The target was a bacterial MmcQ/YjbR family DNA-binding protein.

Target sequence: MDQEDVRRHCLRKRGKITEEFPFDEEVLVYKVHGKIFLLTNVDELPLSMNLKCDPERAVELRERYAAVRPGYHMHKKHWNTVTADGTVPDDVLYGLIDHSYDEVVKGLPAAVRKGLESGRTPQSRNSHETPKRTLRS

Starting nanobody, numbered sequentially rather than by an antibody scheme: QVQLVETGGGLVQAGGSLRLSCATSGFISDVYVMGWYRQAPGKERELVASIYYDGVPKYADSVKGRFTISRDNAKNTISLEMNSLKPDDTAVYYCNIFDLDGLDNENWGQGTQVTVSS

Structure prediction before any mutation:
Amino acid sequence: MDQEDVRRHCLRKRGKITEEFPFDEEVLVYKVHGKIFLLTNVDELPLSMNLKCDPERAVELRERYAAVRPGYHMHKKHWNTVTADGTVPDDVLYGLIDHSYDEVVKGLPAAVRKGLESGRTPQSRNSHETPKRTLRS
Amino acid sequence: QVQLVETGGGLVQAGGSLRLSCATSGFISDVYVMGWYRQAPGKERELVASIYYDGVPKYADSVKGRFTISRDNAKNTISLEMNSLKPDDTAVYYCNIFDLDGLDNENWGQGTQVTVSS
């Protein structure tokens, strides 16, 4: 998994998806309706991602995978740093991105959240390069 | 929206010191990263120093060893201690914050002018 794989997966997500460098030129941020669900330093190798996680699941993942650590620079209860170093299968890494997106969506206003949930196909429905079609377009 | 007010700028001779302060309208204890930026006439705004949630600072090479960023969560303030000032440090200095709830940093304040004379 590389930066382009991450970009493609994030941009497929339903809702208003943005890709930004909001505070420097190194940290790339993916947002859904203005809320962050993935941060990555584009100059860092191997690829590393900060992802939101349910607190109990975050602890379990850190125990299971050495590549999953408490969120670097952030509140460690809700965030993991996940490294794509080859020790975690790519399908698990994509699942962690999806979990982060889902956890962030839970915090959205109810009207927005309901629009995202009710318009849902099994999961791949935001395959187009513009996020706007995913808002029940 | 968080409001940001920069203070502490002024005119100082080369080799002098200033302390900039940034007051915020909201709590900063959970903010992911806070930074000081500067913009000289005819140049792009650049990040000078940042400080993360865990207190780890980062500095531009041009100021490393001369500037110190700090945060005071109880007072909702961010500070920049500037020592050994050079004429090239002349700029308008801005603070900004970025949280994980997607705070939009496009709402820059007016900044504070720092002028370093030779």
């Amino acid at each position: 998994m590389d930066q382009e794989d991450v970009r493609r997966h994030c941009l497929r997500k339903r809702g208003k998806i943005t890709e930004e460098f909001p505070f420097d030129e190194e940290v790339l941020v993916y947002k859904v309706h203005g809320k962050i669900f993935l941060l990555t330093n584009v100059d860092e190798l191997p690829l590393s991602m900060n992802l939101k996680c349910d607190p109990e699941r975050a602890v379990e993942l850190r125990e299971r995978y050495a590549a999953v650590r408490p969120g670097y620079h952030m509140h460690k209860k809700h965030w993991n740093t996940v490294t794509a170093d080859g020790t975690v299968p790519d399908d698990v890494l994509y699942g962690l991105i999806d979990h982060s997106y889902d956890e962030v969506v839970k915090g959205l206003p109810a009207a927005v959240r309901k629009g995202l949930e009710s318009g849902r196909t099994p999961q791949s429905r935001n395959s187009h390069e513009t996020p706007k079609r995913t808002l029940r377009s | 929206q968080v409001q940001l007010v920069e203070t502490g700028g002024g005119l100082v001779q080369a080799g002098g010191s200033l302390r900039l302060s940034c007051a915020t309208s909201g709590f900063i204890s959970d903010v992911y990263v806070m930074g000081w930026y500067r913009q000289a006439p005819g140049k792009e705004r650049e990040l000078v120093a940042s400080i993360y949630y865990d207190g780890v600072p980062k500095y531009a090479d041009s100021v490393k060893g001369r500037f110190t960023i700090s945060r005071d969560n109880a007072k909702n303030t961010i500070s920049l201690e500037m020592n050994s000032l050079k004429p090239d440090d002349t700029a308008v200095y801005y603070c900004n914050i970025f949280d994980l709830d997607g705070l939009d940093n496009e709402n820059w304040g007016q900044g504070t002018q720092v002028t370093v004379s030779s």

All structures and outcomes were computed from models of the binding interface, and none was measured.

The predicted binding outcome for F98Q, relative to the starting design, was a large loss. The CDR3 phenylalanine had packed against target P22, F23, V29, K31 and I36, whereas the variant could not be placed reliably. A polar amide probably could not replace the ring in this largely nonpolar patch.

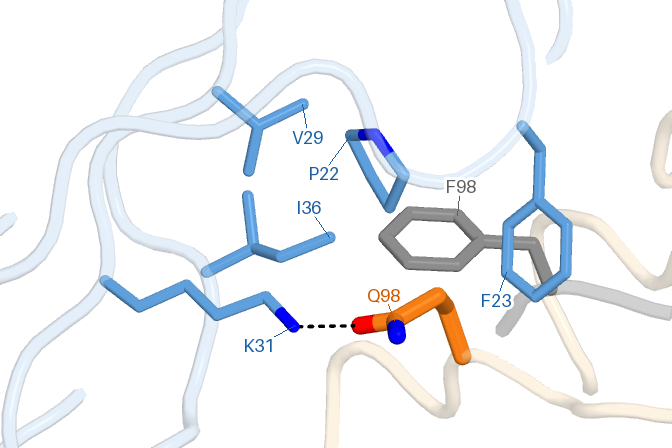
F98Q with target P22, F23, V29, K31 and I36; close-ups show old side chains gray, new ones orange and target residues blue. Each close-up shows one of several predicted models, with close polar atoms joined by dashes; the description keeps to bonds found in a majority of the models.

With the starting design still the incumbent, D54K with L100F sharply lowered predicted affinity. D54 in CDR2 had hydrogen-bonded to target H73, and L100 in CDR3 had contacted target I36, L39, M74 and W79. No dependable pose emerged, and the charge reversal could not be separated from the added bulk.

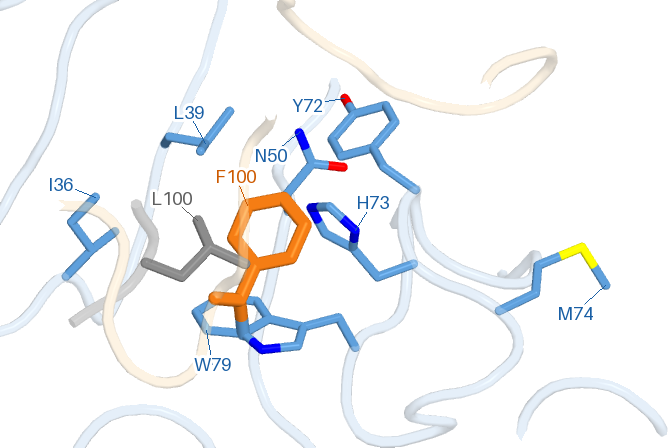
L100F with target I36, L39, M74 and W79.

Modelled binding after Y53R appeared about unchanged, and the incumbent was kept. The CDR2 tyrosine had rested on target H73, M74 and H75, while arginine only grazed the first two. The pose shifted, and new hydrogen bonds from binder S50 and Y52 to target F23 and D24 may have compensated.

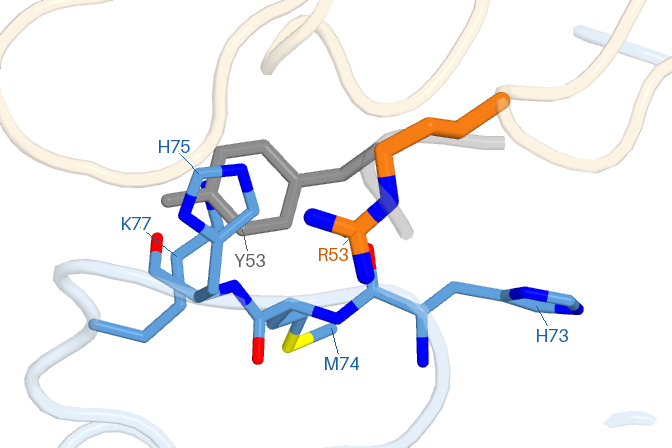
Y53R with target H73, M74 and H75.

Predicted affinity for the F98Y and L100F variant went down. Y98 hydrogen-bonded to target K31 but lost V29, while F100 left I36 and L39 for H73 and H75. In the shifted pose, binder Y53 lost target M74 and H75. Disturbed packing may have outweighed the new hydrogen bonds, though neither mutation was isolated.

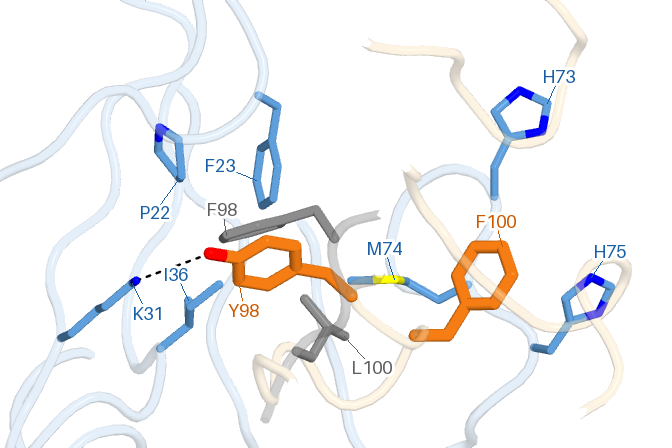
F98Y and L100F with target F23, K31, I36, H73 and M74.

V56I was predicted to bind more tightly and became the incumbent. Both side chains at this CDR2 position lay against target H73, and isoleucine's extra carbon may have covered the imidazole more fully. Elsewhere, binder L47 reached target D24, while binder F98 lost target I36.

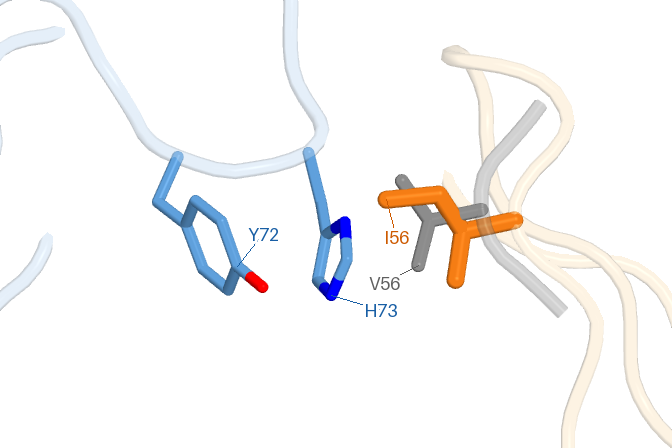
V56I with target Y72 and H73.

L103I seemed to diminish computed affinity relative to the V56I incumbent. Both leucine and isoleucine at this CDR3 position merely brushed target K35. The pose shifted, but the contacts did not explain the decline.

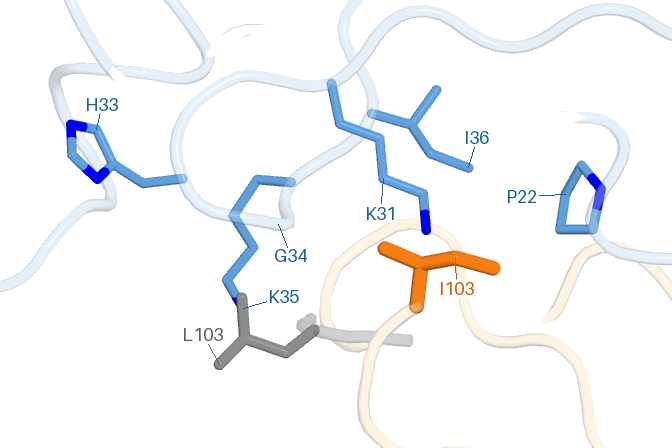
L103I with target G34, K35 and I36.

Against the incumbent, the predicted outcome for Y53S with D101Y was a large loss. Binder Y53 had covered target H73 to H75, while D101 in CDR3 had made a salt bridge to target K52 and a backbone hydrogen bond to K35. The variant had no credible pose; losing the ring, the charge or both could have been responsible.

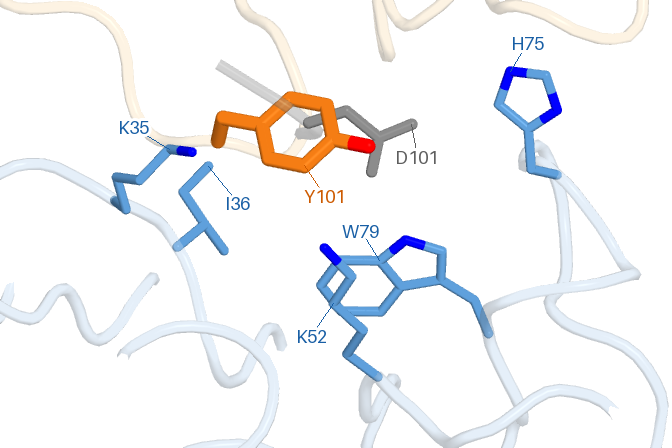
D101Y, laid onto the earlier design's pose, with target K35, K52 and W79.

Y52R with D101L greatly lowered predicted affinity from the incumbent's baseline and left the pose uncertain. Y52 in CDR2 had leaned on target H73, and leucine could not reproduce the salt bridge from binder D101 to target K52. Both D101 substitutions thus accompanied large losses, although neither was tested alone.

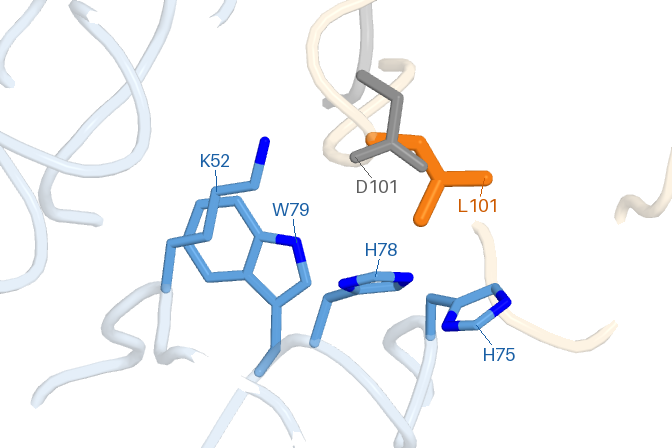
D101L with target K52, H75 and W79.

Modelled binding after Y32L was much reduced, with no reliable placement on the target. The CDR1 tyrosine had spanned target F23, L39, H73 and M74. Leucine, although hydrophobic, presumably lacked the reach and flat face to bridge them.

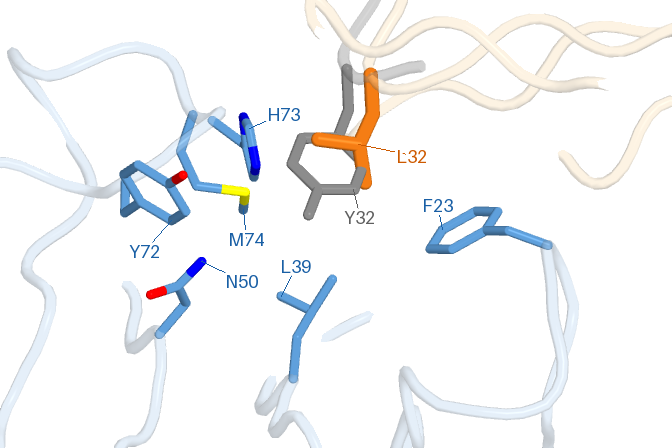
Y32L with target F23, L39, H73 and M74.

Predicted affinity for the G102A and L103I variant went up, making it the incumbent. A102 in CDR3 only skimmed target G34 and K35, but I103 now packed against G34, K35 and P109. Binder D104 gained a backbone hydrogen bond with target G34, and binder D30 a hydrogen bond to target W79. Because L103I alone had been unfavorable, alanine probably mattered, perhaps by restricting the loop to a shape that seated isoleucine.

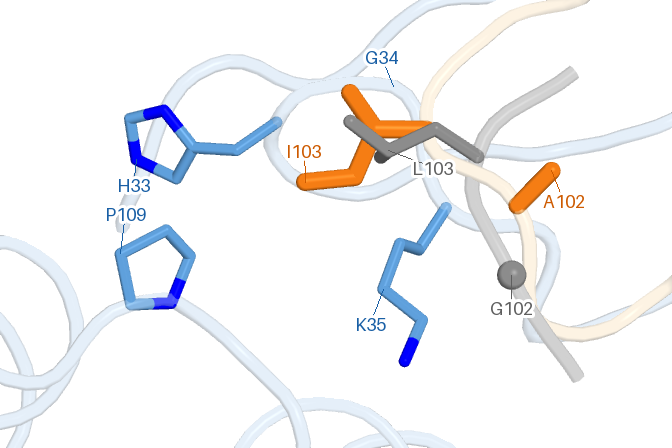
G102A and L103I with target G34, K35 and P109.

F98W was predicted to bind much like the incumbent, which was retained. Binder F98 by then lay against only target F23, and tryptophan added P22. The site apparently accommodated a larger aromatic ring without rewarding it.

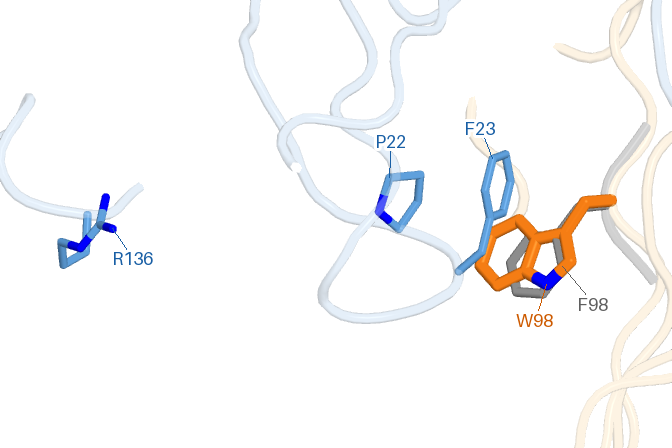
F98W with target P22 and F23.

S50L seemed to enhance computed affinity and was carried into the new incumbent. The CDR2 serine had made no consistent target contact, whereas leucine settled against target D24, as did binder L47. The larger side chain probably filled spare room beside this target loop.

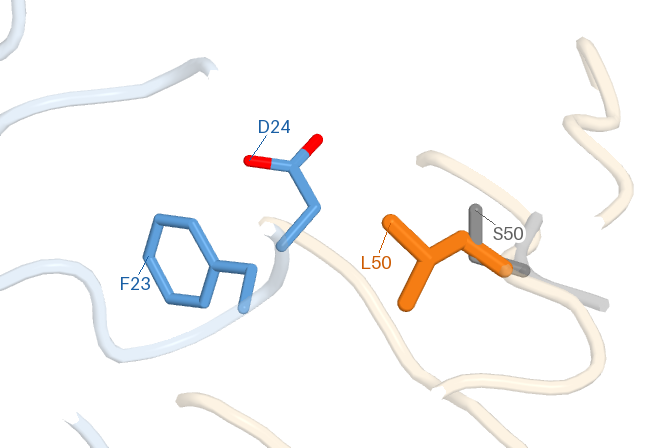
S50L with target F23 and D24.

The predicted outcome for A102D, compared with the incumbent, was a large loss. Alanine had lightly touched target G34 and K35, and aspartate grazed only G34. Binder L100 lost target I36, I103 lost P109, and D104 lost its backbone bond with G34. The charged side chain may have unsettled CDR3, and it formed no salt bridge with target K35.

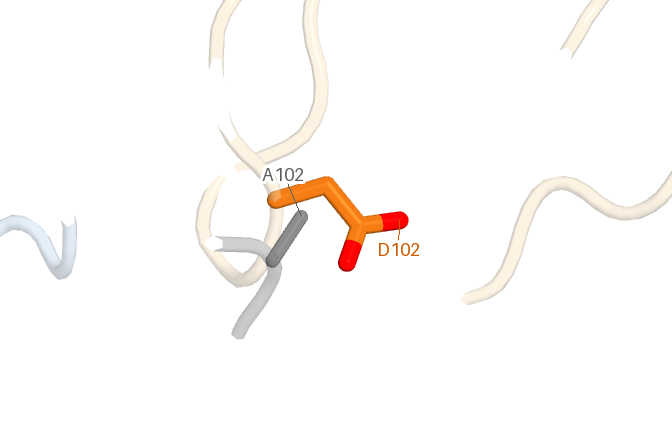
A102D, with no target residue close enough to be drawn.

F98L lowered predicted affinity far below the incumbent's. Leucine kept target F23 and exchanged P22 for I36, while other binder residues gained contacts, so the contacts alone did not explain the drop. Taken with the glutamine and tryptophan results, it suggested that this position needed an aromatic ring.

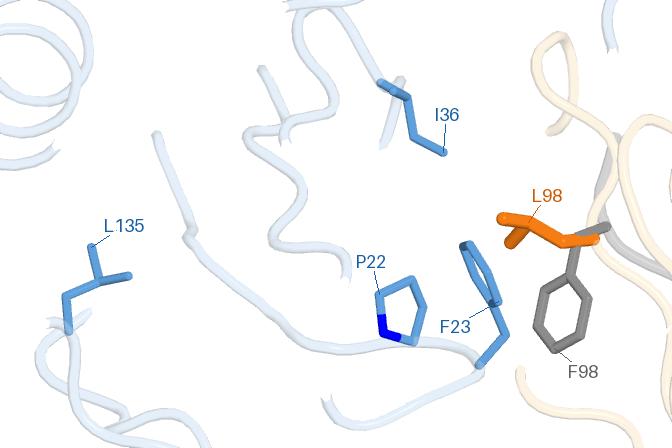
F98L with target P22, F23 and I36.

Modelled binding after E106H appeared reduced. The CDR3 glutamate had no persistent target contact, while histidine hydrogen-bonded to the backbone of target P22 and met F23. However, binder Y37 lost its hydrogen bond to the F23 backbone, and binder L47 and L50 left target D24. The new interactions seemingly displaced more useful ones.

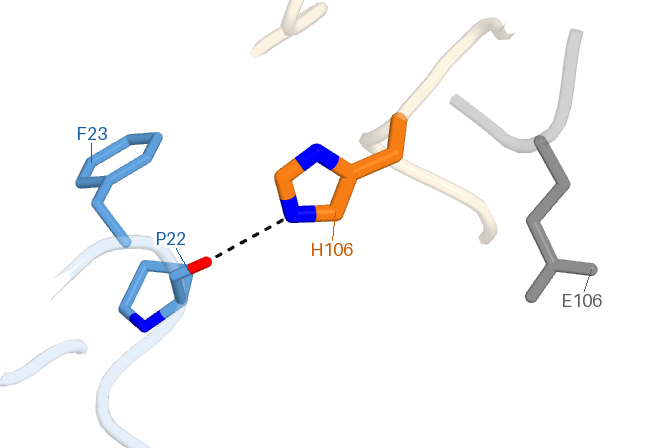
E106H, with the old binder laid onto the new pose, beside target P22 and F23.

Predicted affinity for the Y53T variant fell steeply. Threonine traded tyrosine's packing on target M74 and H75 for a hydrogen bond to the H73 backbone, and binder Y32 lost target F23, L39 and M74. Since arginine had been tolerated and serine had featured in a large loss, a long side chain here may have helped support the interface.

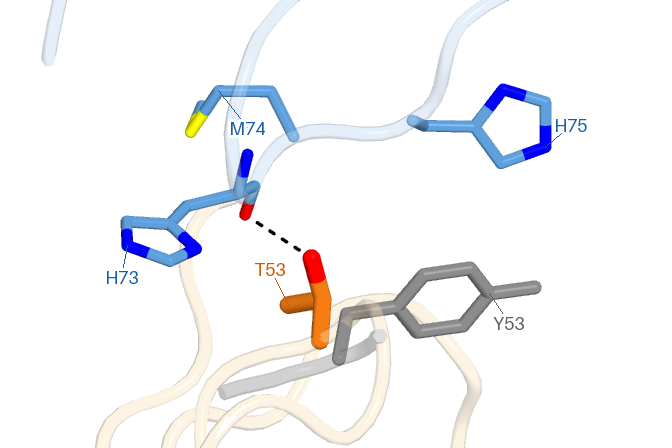
Y53T with target H73, M74 and H75.

L100Y was predicted to bind far more loosely than the incumbent. Tyrosine kept target M74 and W79 and hydrogen-bonded to the H75 backbone, but gave up I36 and L39. Binder D104 also lost its salt bridge to target K31. As with phenylalanine earlier, the ring seemed unable to occupy leucine's hydrophobic niche.

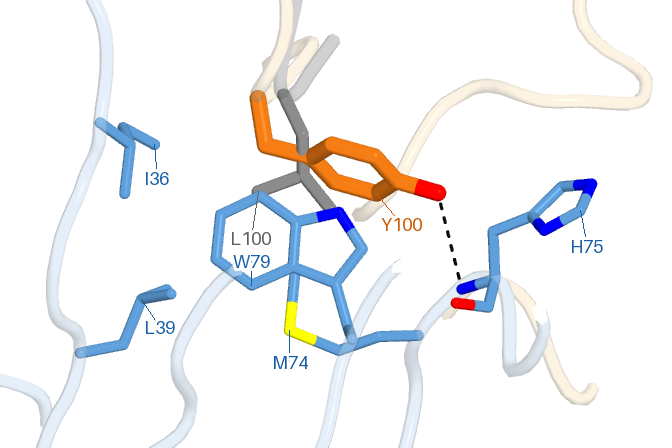
L100Y with target I36, L39, M74, H75 and W79.

The best design combined S50L, V56I, G102A and L103I. It had a confidently modelled interface and was predicted to bind far better than the start.

Final sequence: QVQLVETGGGLVQAGGSLRLSCATSGFISDVYVMGWYRQAPGKERELVALIYYDGIPKYADSVKGRFTISRDNAKNTISLEMNSLKPDDTAVYYCNIFDLDAIDNENWGQGTQVTVSS

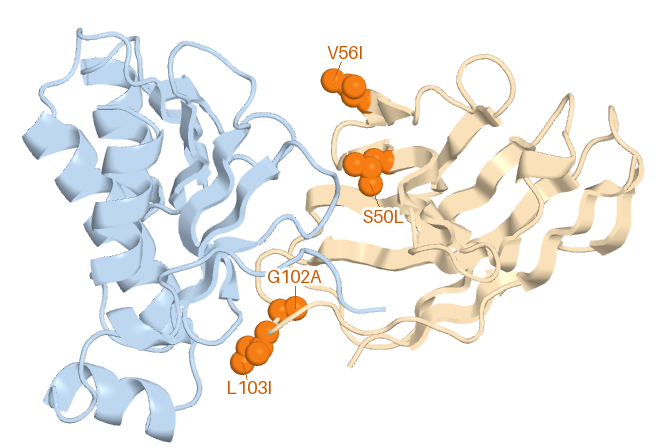
The final complex, with the target pale blue, the binder pale orange and side chains differing from the start as orange spheres.

Overall, the predictions favored a hydrophobic center on target F23, I36, L39, M74 and W79, served by binder Y32, an aromatic ring at 98 and leucine at 100. Target H73 to H75 suited a long side chain at binder position 53 and isoleucine at 56, alongside Y52 and D54. At the edges, the models favored leucine at binder position 50 against target D24, and the A102 and I103 pair near target G34, K35 and P109. The best design also held a hydrogen bond from binder Y37 to the target F23 backbone, and salt bridges from binder K58 to target D24 and E26, D101 to K52, and D104 to K31, though their individual value was not established.

The predictions disfavored leucine at binder position 32, nonaromatic residues at 98, short side chains at 53, rings at 100, aspartate at 102, and new hydrogen bonds bought at the expense of existing packing.